Client: The surface my binder covers is a mostly helical patch, part hydrophobic and part polar, on a STAS domain-containing protein from Thiomicrospira.

The target sequence is: MSSQVTLPENLTIHHINDHFAELKQSILSENENLVFDAGQIDSIDTSGLQMLLALVENLKSREVSFNWQNVNSTLKDNALNIGLVSQLQLQ

The starting minibinder, 82 residues long, is: MTKEELIEKARRLAEKIRAEKGGRLSSSLVRELREFIEELREYFGPDFFKNELPFPSIETWERNKKLALGFLEYMREKLAAQ

Folding the sequences together gives this model.
């Protein structure tokens, strides 16, 4: 059964420390297929995007496959503006 | 180093990075960033980067200087909250 990790509403510089440990723990327990649910993301900045990239790098280093669900314009546009669409595998 | 000295060093590094031509970091700035990271490790302790730093590897920053600027802004805010 694939696991789903729901990303929180605010992934900004002031909030990422509230979320990172829990999110990292969630992905460390997975050794199969993982789905990031991005539908709740309301705000994201450079720090939040880098947190997501750190999670993705962890999964790649352990050869855990993942994909995205409910990608919205907030995530996509911000990833595009900083040049991270490919690295995050957002298309 | 003190909290205030680390905050000032982060500011100075960000200024140098913004002054770089192009979107990549020079090897000398990468070296300065690695030194700064060691100073942060000394200040916060040996387990700080193991579980607390929500950032990708420094090699990722070499190709995209905006990411290094984001790291420095994050560290200035984290230090200011001490």
């Amino acid at each position: 059964m694939s696991s789903q990790v729901t990303l929180p509403e605010n992934l900004t510089i002031h909030h990422i420390n509230d979320h990172f440990a829990e999110l990292k723990q969630s992905i460390l327990s997975e050794n199969e297929n993982l789905v990031f649910d991005a539908g709740q993301i309301d705000s994201i900045d450079t720090s939040g995007l880098q947190m997501l990239l750190a999670l993705v790098e962890n999964l790649k280093s352990r050869e855990v496959s993942f994909n995205w669900q409910n990608v919205n314009s907030t995530l996509k546009d911000n990833a595009l503006n900083i040049g991270l669409v490919s690295q995050l595998q957002l298309q | 180093m003190t909290k205030e000295e680390l905050i000032e060093k982060a500011r100075r590094l960000a200024e140098k990075i913004r002054a770089e031509k192009g979107g990549r970091l020079s090897s000398s700035l990468v070296r300065e960033l690695r030194e700064f990271i060691e100073e942060l490790r000394e200040y916060f302790g040996p387990d700080f980067f193991k579980n607390e730093l929500p950032f990708p590897s420094i090699e990722t920053w070499e190709r995209n200087k905006k990411l290094a600027l984001g790291f420095l802004e994050y560290m200035r805010e984290k230090l200011a909250a001490q």

How do they meet?

Consultant: The binder's loop around Pro54 and its fourth and fifth helices lie across a patch that includes target Ile13, Ile16, Asn17, Gln50, Glu57 and Ile82. All the structures and binding effects here are computed, and none is measured. Each mutant is built on and compared with the best design so far, the reference.

Client: Take p.Arg63Leu/p.Tyr74Leu. Binder Arg63, in helix 4, only grazes target Gln87. Binder Tyr74, in helix 5, rests against target Ile13, Ile16 and Asn17 and hydrogen-bonds to that asparagine. What happens?

Consultant: Predicted binding is weaker, so the starting design remains the reference. The mutant has no reliable placement on the target. Losing the tyrosine's contacts is a plausible cause, but this pair cannot separate the two substitutions.

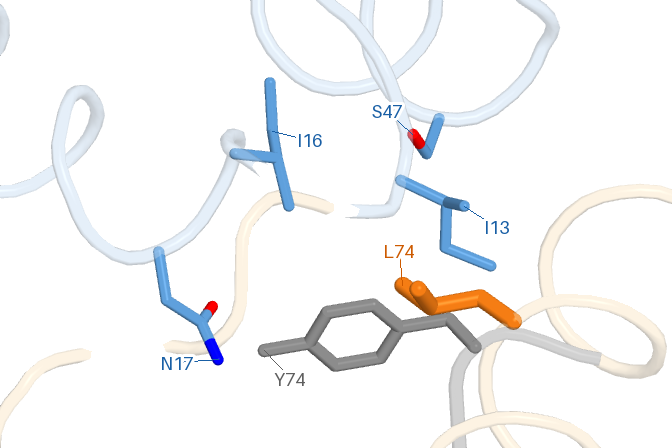
Close-up of p.Tyr74Leu, with the old side chain in gray, the new one in orange and target Ile13, Ile16, Asn17 and Ser47 in blue. Only one of the repeated predictions is pictured each time, with dashes for its possible hydrogen bonds; a bond that most other predictions lack is treated as absent in the text.

Client: What about p.Lys78Gln? Binder Lys78, in helix 5, just brushes target Asn17.

Consultant: This mutant is expected to be a stronger binder and becomes the reference. Gln78 hydrogen-bonds to target Asn17, probably because its amide, which can both donate and accept, suits another amide. Binder Glu52 also gains a salt bridge to target Lys24, while binder Tyr74 stops packing against Asn17 but keeps its hydrogen bond.

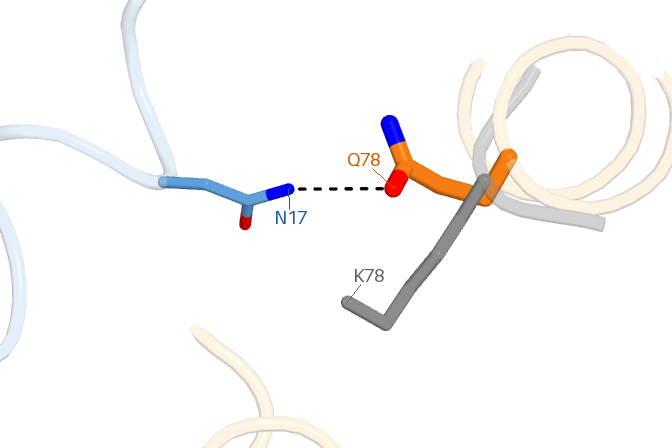
Close-up of p.Lys78Gln with target Asn17.

Client: And p.Tyr74Leu alone? The binder's tyrosine now lies against target Ile13 and Ile16, still bonded to Asn17.

Consultant: Predicted binding is much weaker. Leu74 touches target Ile13 and Ser47 but loses Ile16 and the hydrogen bond. Binder Lys66 and Glu77 also let go of target Ile82 and Ile13, respectively. Hydrophobicity alone seems insufficient here, since leucine lacks both the ring's reach and its hydroxyl.

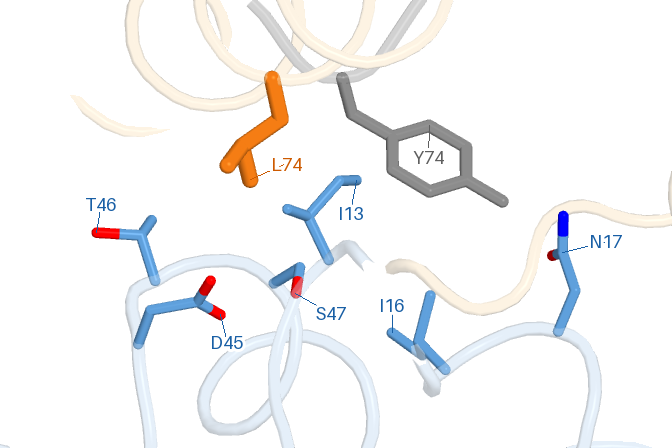
Close-up of p.Tyr74Leu with target Ile13, Ile16, Asn17 and Ser47.

Client: How does p.Pro56Val fare? Pro56 sits in the binder's loop, against target Gln50 and Leu53.

Consultant: It is expected to be a weaker binder, and the proline stays. Val56 keeps those contacts and adds target Ala54, and binder Tyr74 again packs against target Asn17. However, binder Ser57 and Thr60 lose their hydrogen bonds to target Glu57, and the salt bridge to target Lys24 goes. Removing proline's backbone constraint may shift the loop, costing more in polar contacts than it gains in packing.

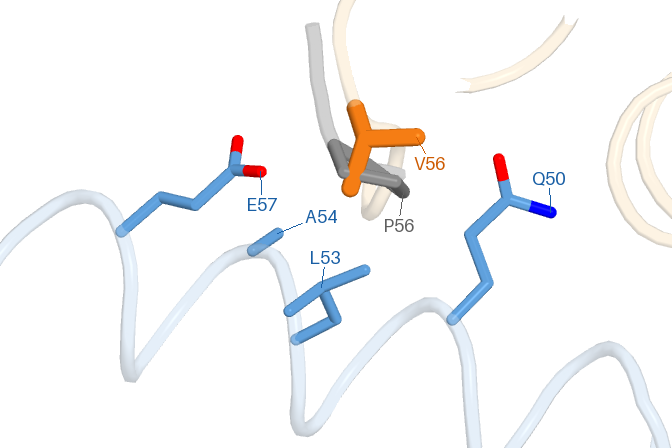
Close-up of p.Pro56Val with target Gln50, Leu53, Ala54 and Glu57.

Client: Consider p.Tyr74Lys, again replacing the binder ring that meets target Ile13, Ile16 and Asn17.

Consultant: Here predicted binding is far weaker, and no dependable bound arrangement emerges. Lysine is long and can donate hydrogen bonds, but its flexible, charged side chain is probably a poor cover for the target's isoleucines. Like leucine, it lacks a broad, flat face.

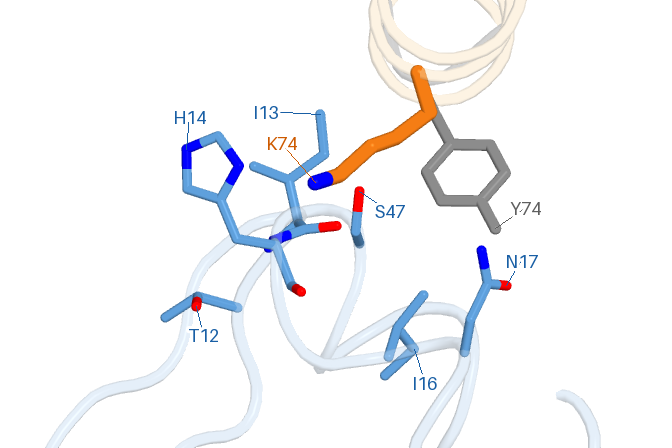
Close-up of p.Tyr74Lys, laid onto the earlier design's pose, with target Ile13, Ile16 and Asn17.

Client: What of p.Pro56Val/p.Trp61Tyr? Binder Pro56 touches target Gln50 and Leu53, and binder Trp61, in helix 4, hydrogen-bonds to the same Gln50.

Consultant: The pair is expected to be a much stronger binder, and both substitutions enter the reference. Val56 now lies against target Leu53, Ala54 and Glu57. Tyr61 both hydrogen-bonds to target Gln50 and packs against it, and binder Phe71 joins it there. Binder Lys50 gains a backbone hydrogen bond with target Lys24. In exchange, binder Glu52 loses its salt bridge, binder Phe55 leaves Gln50, and binder Leu67 loses its backbone hydrogen bond to Gln50.

Since valine alone is unfavorable, the tyrosine appears necessary for the gain. Its smaller ring may let the loop and helices settle differently around target Gln50.

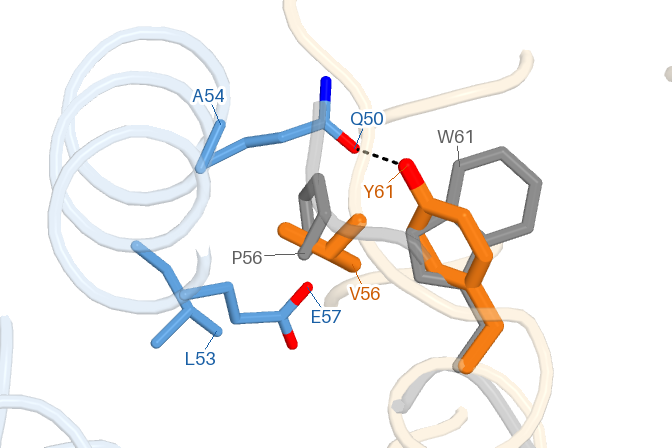
Close-up of p.Pro56Val/p.Trp61Tyr with target Gln50, Leu53, Ala54 and Glu57.

Client: Does p.Leu53Met matter? The binder's Leu53, in the loop, makes only glancing contact with target Phe20.

Consultant: Predicted binding is weaker, so leucine is kept. Met53 skims target Phe20 just as lightly, and the contacts do not explain the difference.

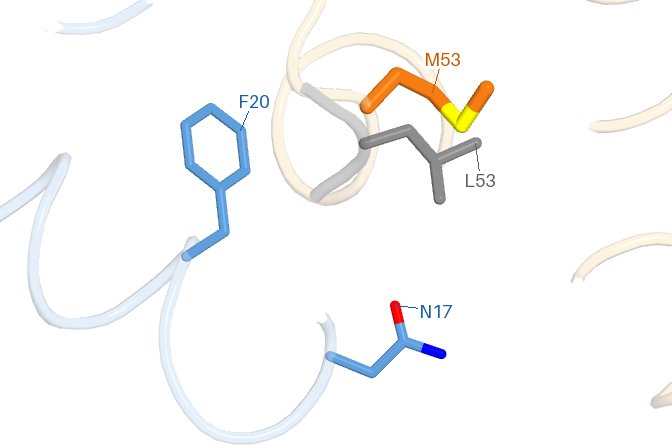
Close-up of p.Leu53Met with target Asn17 and Phe20.

Client: Then p.Leu67Ile/p.Phe71Leu, both in binder helix 5? Leu67 rests on target Gln50 and Ile82, and Phe71 on Gln50.

Consultant: That mutant is expected to be a far weaker binder. Ile67 keeps its partners and adds target Leu84, but Leu71 hardly reaches target Gln50. Binder Pro54, Tyr61 and Tyr74 also lose packing against target Ile16, Gln50 and Ile13, respectively. A smaller side chain at 71 or a beta-branched one at 67 could unsettle the binding face, though neither can be singled out.

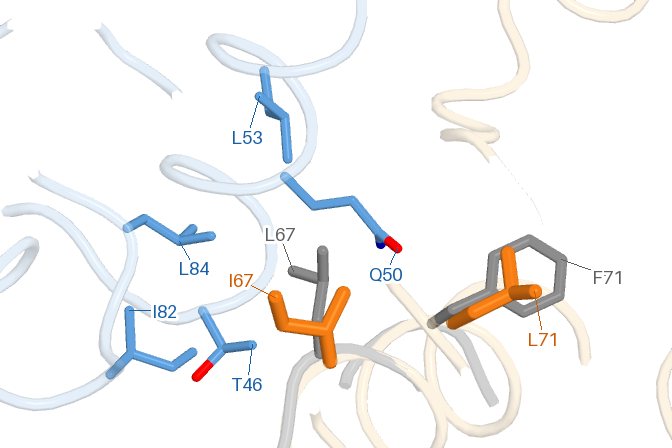
Close-up of p.Leu67Ile/p.Phe71Leu with target Gln50, Ile82 and Leu84.

Client: What does p.Glu52Asn do? Binder Glu52, in helix 3, now only brushes target Asn17, Phe20 and Ala21.

Consultant: Predicted binding is stronger, and Asn52 is carried into the reference. It brushes the same residues, so the contacts offer no explanation. One possibility is that, with the salt bridge already gone, a neutral side chain is easier to accommodate beside this uncharged patch.

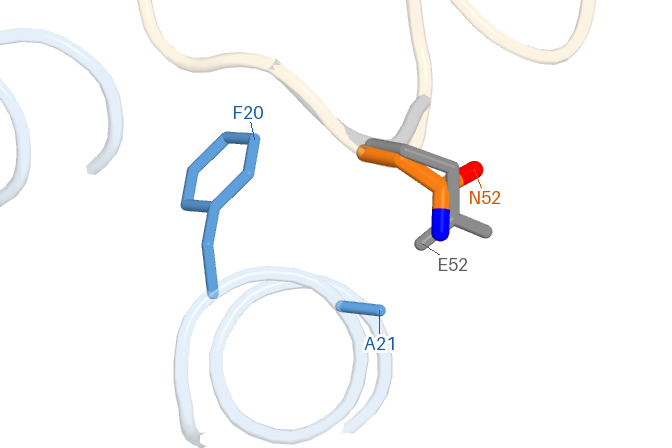
Close-up of p.Glu52Asn with target Phe20 and Ala21.

Client: How about p.Gln78Leu? Binder Gln78 hydrogen-bonds to target Asn17.

Consultant: We would expect a weaker binder, so glutamine stays. Leu78 is similar in size but cannot form that bond, and it scarcely meets target Asn17. As with the original lysine, mere proximity seems worth less than a well-placed amide.

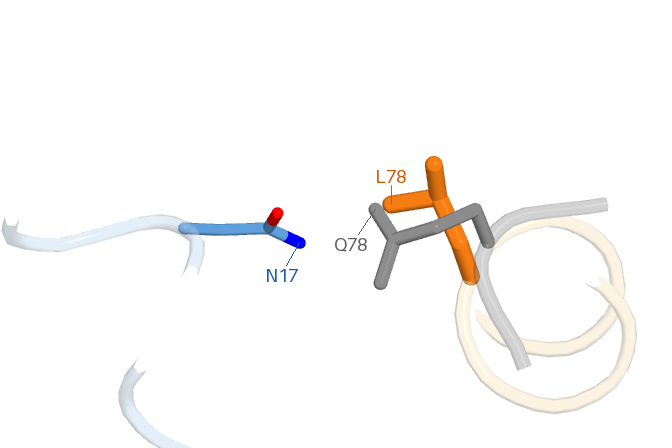
Close-up of p.Gln78Leu with target Asn17.

Client: And p.Glu77His? Binder Glu77, in helix 5, leans on target Ile13.

Consultant: Predicted binding is essentially unchanged, and the reference keeps its glutamate. His77 leans on target Ile13 too, which suggests that this contact needs some bulk more than a negative charge.

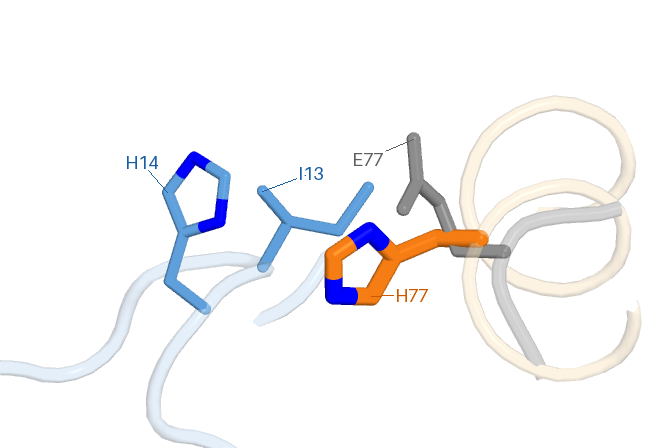
Close-up of p.Glu77His with target Ile13 and His14.

Client: Suppose we take p.Val56Ile/p.Leu67Pro. Binder Val56 contacts target Leu53, Ala54 and Glu57, while binder Leu67 contacts target Gln50 and Ile82.

Consultant: Predicted binding is much weaker, and where the mutant would sit is uncertain. Proline could distort helix 5 while removing leucine's packing, and isoleucine could crowd the loop. With both changed together, the cause remains open.

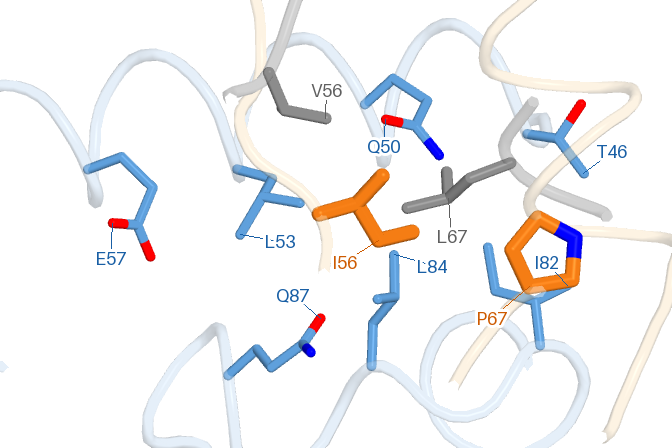
Close-up of p.Val56Ile/p.Leu67Pro with target Gln50, Leu53, Glu57 and Ile82.

Client: What about p.Tyr61Asp? Binder Tyr61 lies against target Gln50 and hydrogen-bonds to it.

Consultant: A far weaker binder is expected, with no trustworthy model of the complex. Aspartate can accept hydrogen bonds, but it is probably too short to replace the tyrosine, and it puts a charge where the ring provides packing.

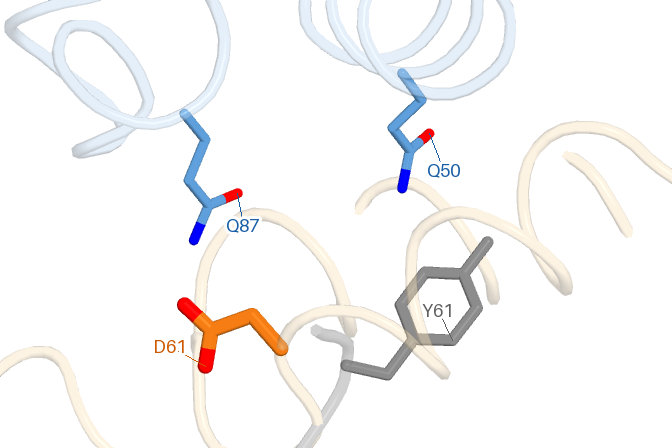
Close-up of p.Tyr61Asp with target Gln50 and Gln87.

Client: And p.Val56Pro, which restores the starting residue? Binder Val56 touches target Leu53, Ala54 and Glu57.

Consultant: Predicted binding becomes much weaker, so valine remains. Pro56 returns to target Gln50 and Leu53, and the binder's own Leu53 picks up target Gln50 and Met51. But binder Pro54 loses target Ile16 and Met51, and binder Ser57 loses its backbone hydrogen bond to target Glu57. Proline is thus preferred alongside binder Trp61, and valine alongside Tyr61. The two positions appear coupled, perhaps through how the loop sits.

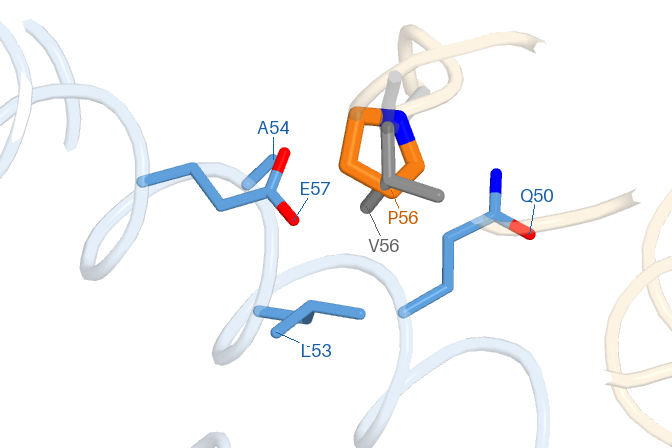
Close-up of p.Val56Pro with target Gln50, Leu53, Ala54 and Glu57.

Client: What happens with p.Tyr61Phe? The binder's tyrosine offers target Gln50 both a ring and a hydrogen bond.

Consultant: The mutant is expected to be a much weaker binder. Phe61 lacks only the hydroxyl, yet it loses the bond and keeps just a faint contact with target Gln50. The hydroxyl probably holds the ring in position. Taken with the aspartate result, this suggests the site needs reach and hydrogen bonding together.

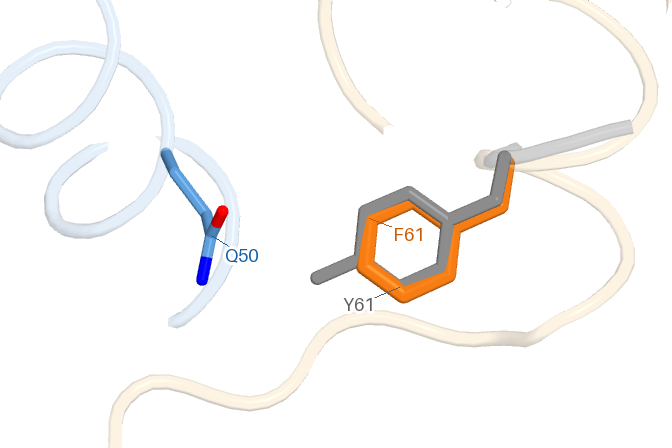
Close-up of p.Tyr61Phe with target Gln50.

Client: How does p.Phe71Leu/p.Gln78Thr compare? Binder Phe71 rests against target Gln50, and binder Gln78 bonds to target Asn17.

Consultant: Its predicted binding is weaker, and neither substitution is kept. Leu71 only grazes target Gln50, and Thr78 makes no lasting contact. Binder Leu53 gains target Ser47 and Met51, while binder Pro54 trades target Ile16 and Met51 for Ala54. Both new side chains may be too short, but their shares of the loss cannot be separated.

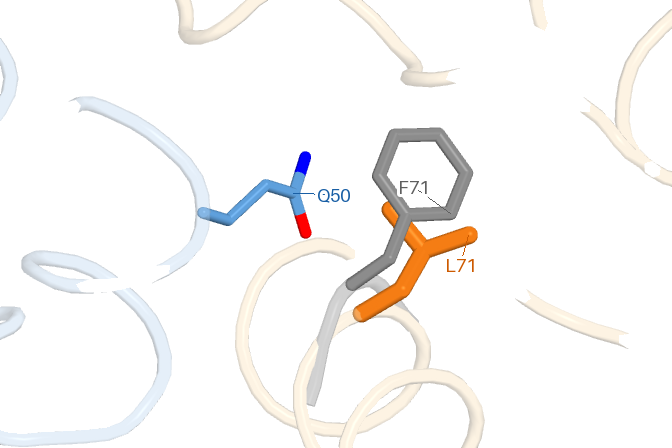
Close-up of p.Phe71Leu with target Gln50.

Client: Which design comes out best overall?

Consultant: The one carrying p.Glu52Asn/p.Pro56Val/p.Trp61Tyr/p.Lys78Gln. It is expected to be a much stronger binder than the starting design, and its interface is modelled with confidence.

Its sequence is: MTKEELIEKARRLAEKIRAEKGGRLSSSLVRELREFIEELREYFGPDFFKNNLPFVSIETYERNKKLALGFLEYMREQLAAQ

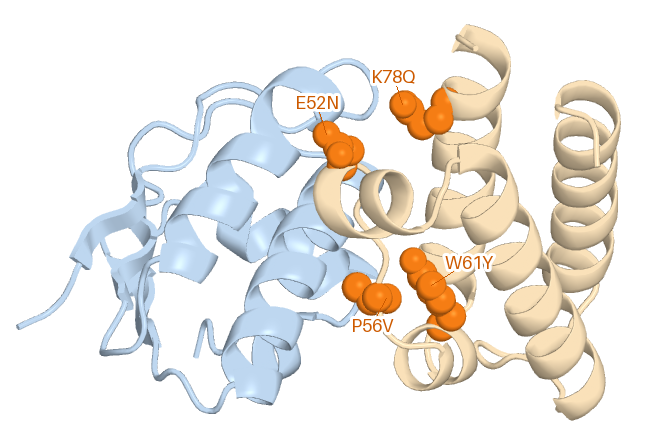
The whole final complex, with the target in pale blue, the binder in pale orange and the side chains that differ from the start as orange spheres.

Client: So what does this target want from a binder?

Consultant: The predictions favor side chains that pack and hydrogen-bond around the target's amides. At target Gln50, that means binder Tyr61, supported by Leu67 and Phe71. At target Ile13, Ile16 and Asn17, it means binder Tyr74, with Gln78 also bonding to the asparagine.

In the binder's loop, they favor Leu53 over methionine, and Val56 provided Tyr61 is present. The best model also has binder Pro54 against target Ile16, Phe20 and Met51, and binder Ser57 and Thr60 bonded to target Glu57, although those binder positions are untested. Asparagine is preferred to glutamate at binder position 52, while 77 accepts glutamate or histidine.

They argue against swapping either tyrosine for a nonaromatic residue, removing the hydroxyl at 61 or losing the amide at 78. Shrinking Phe71 and putting proline at 67 also look unfavorable, though that evidence comes only from paired substitutions.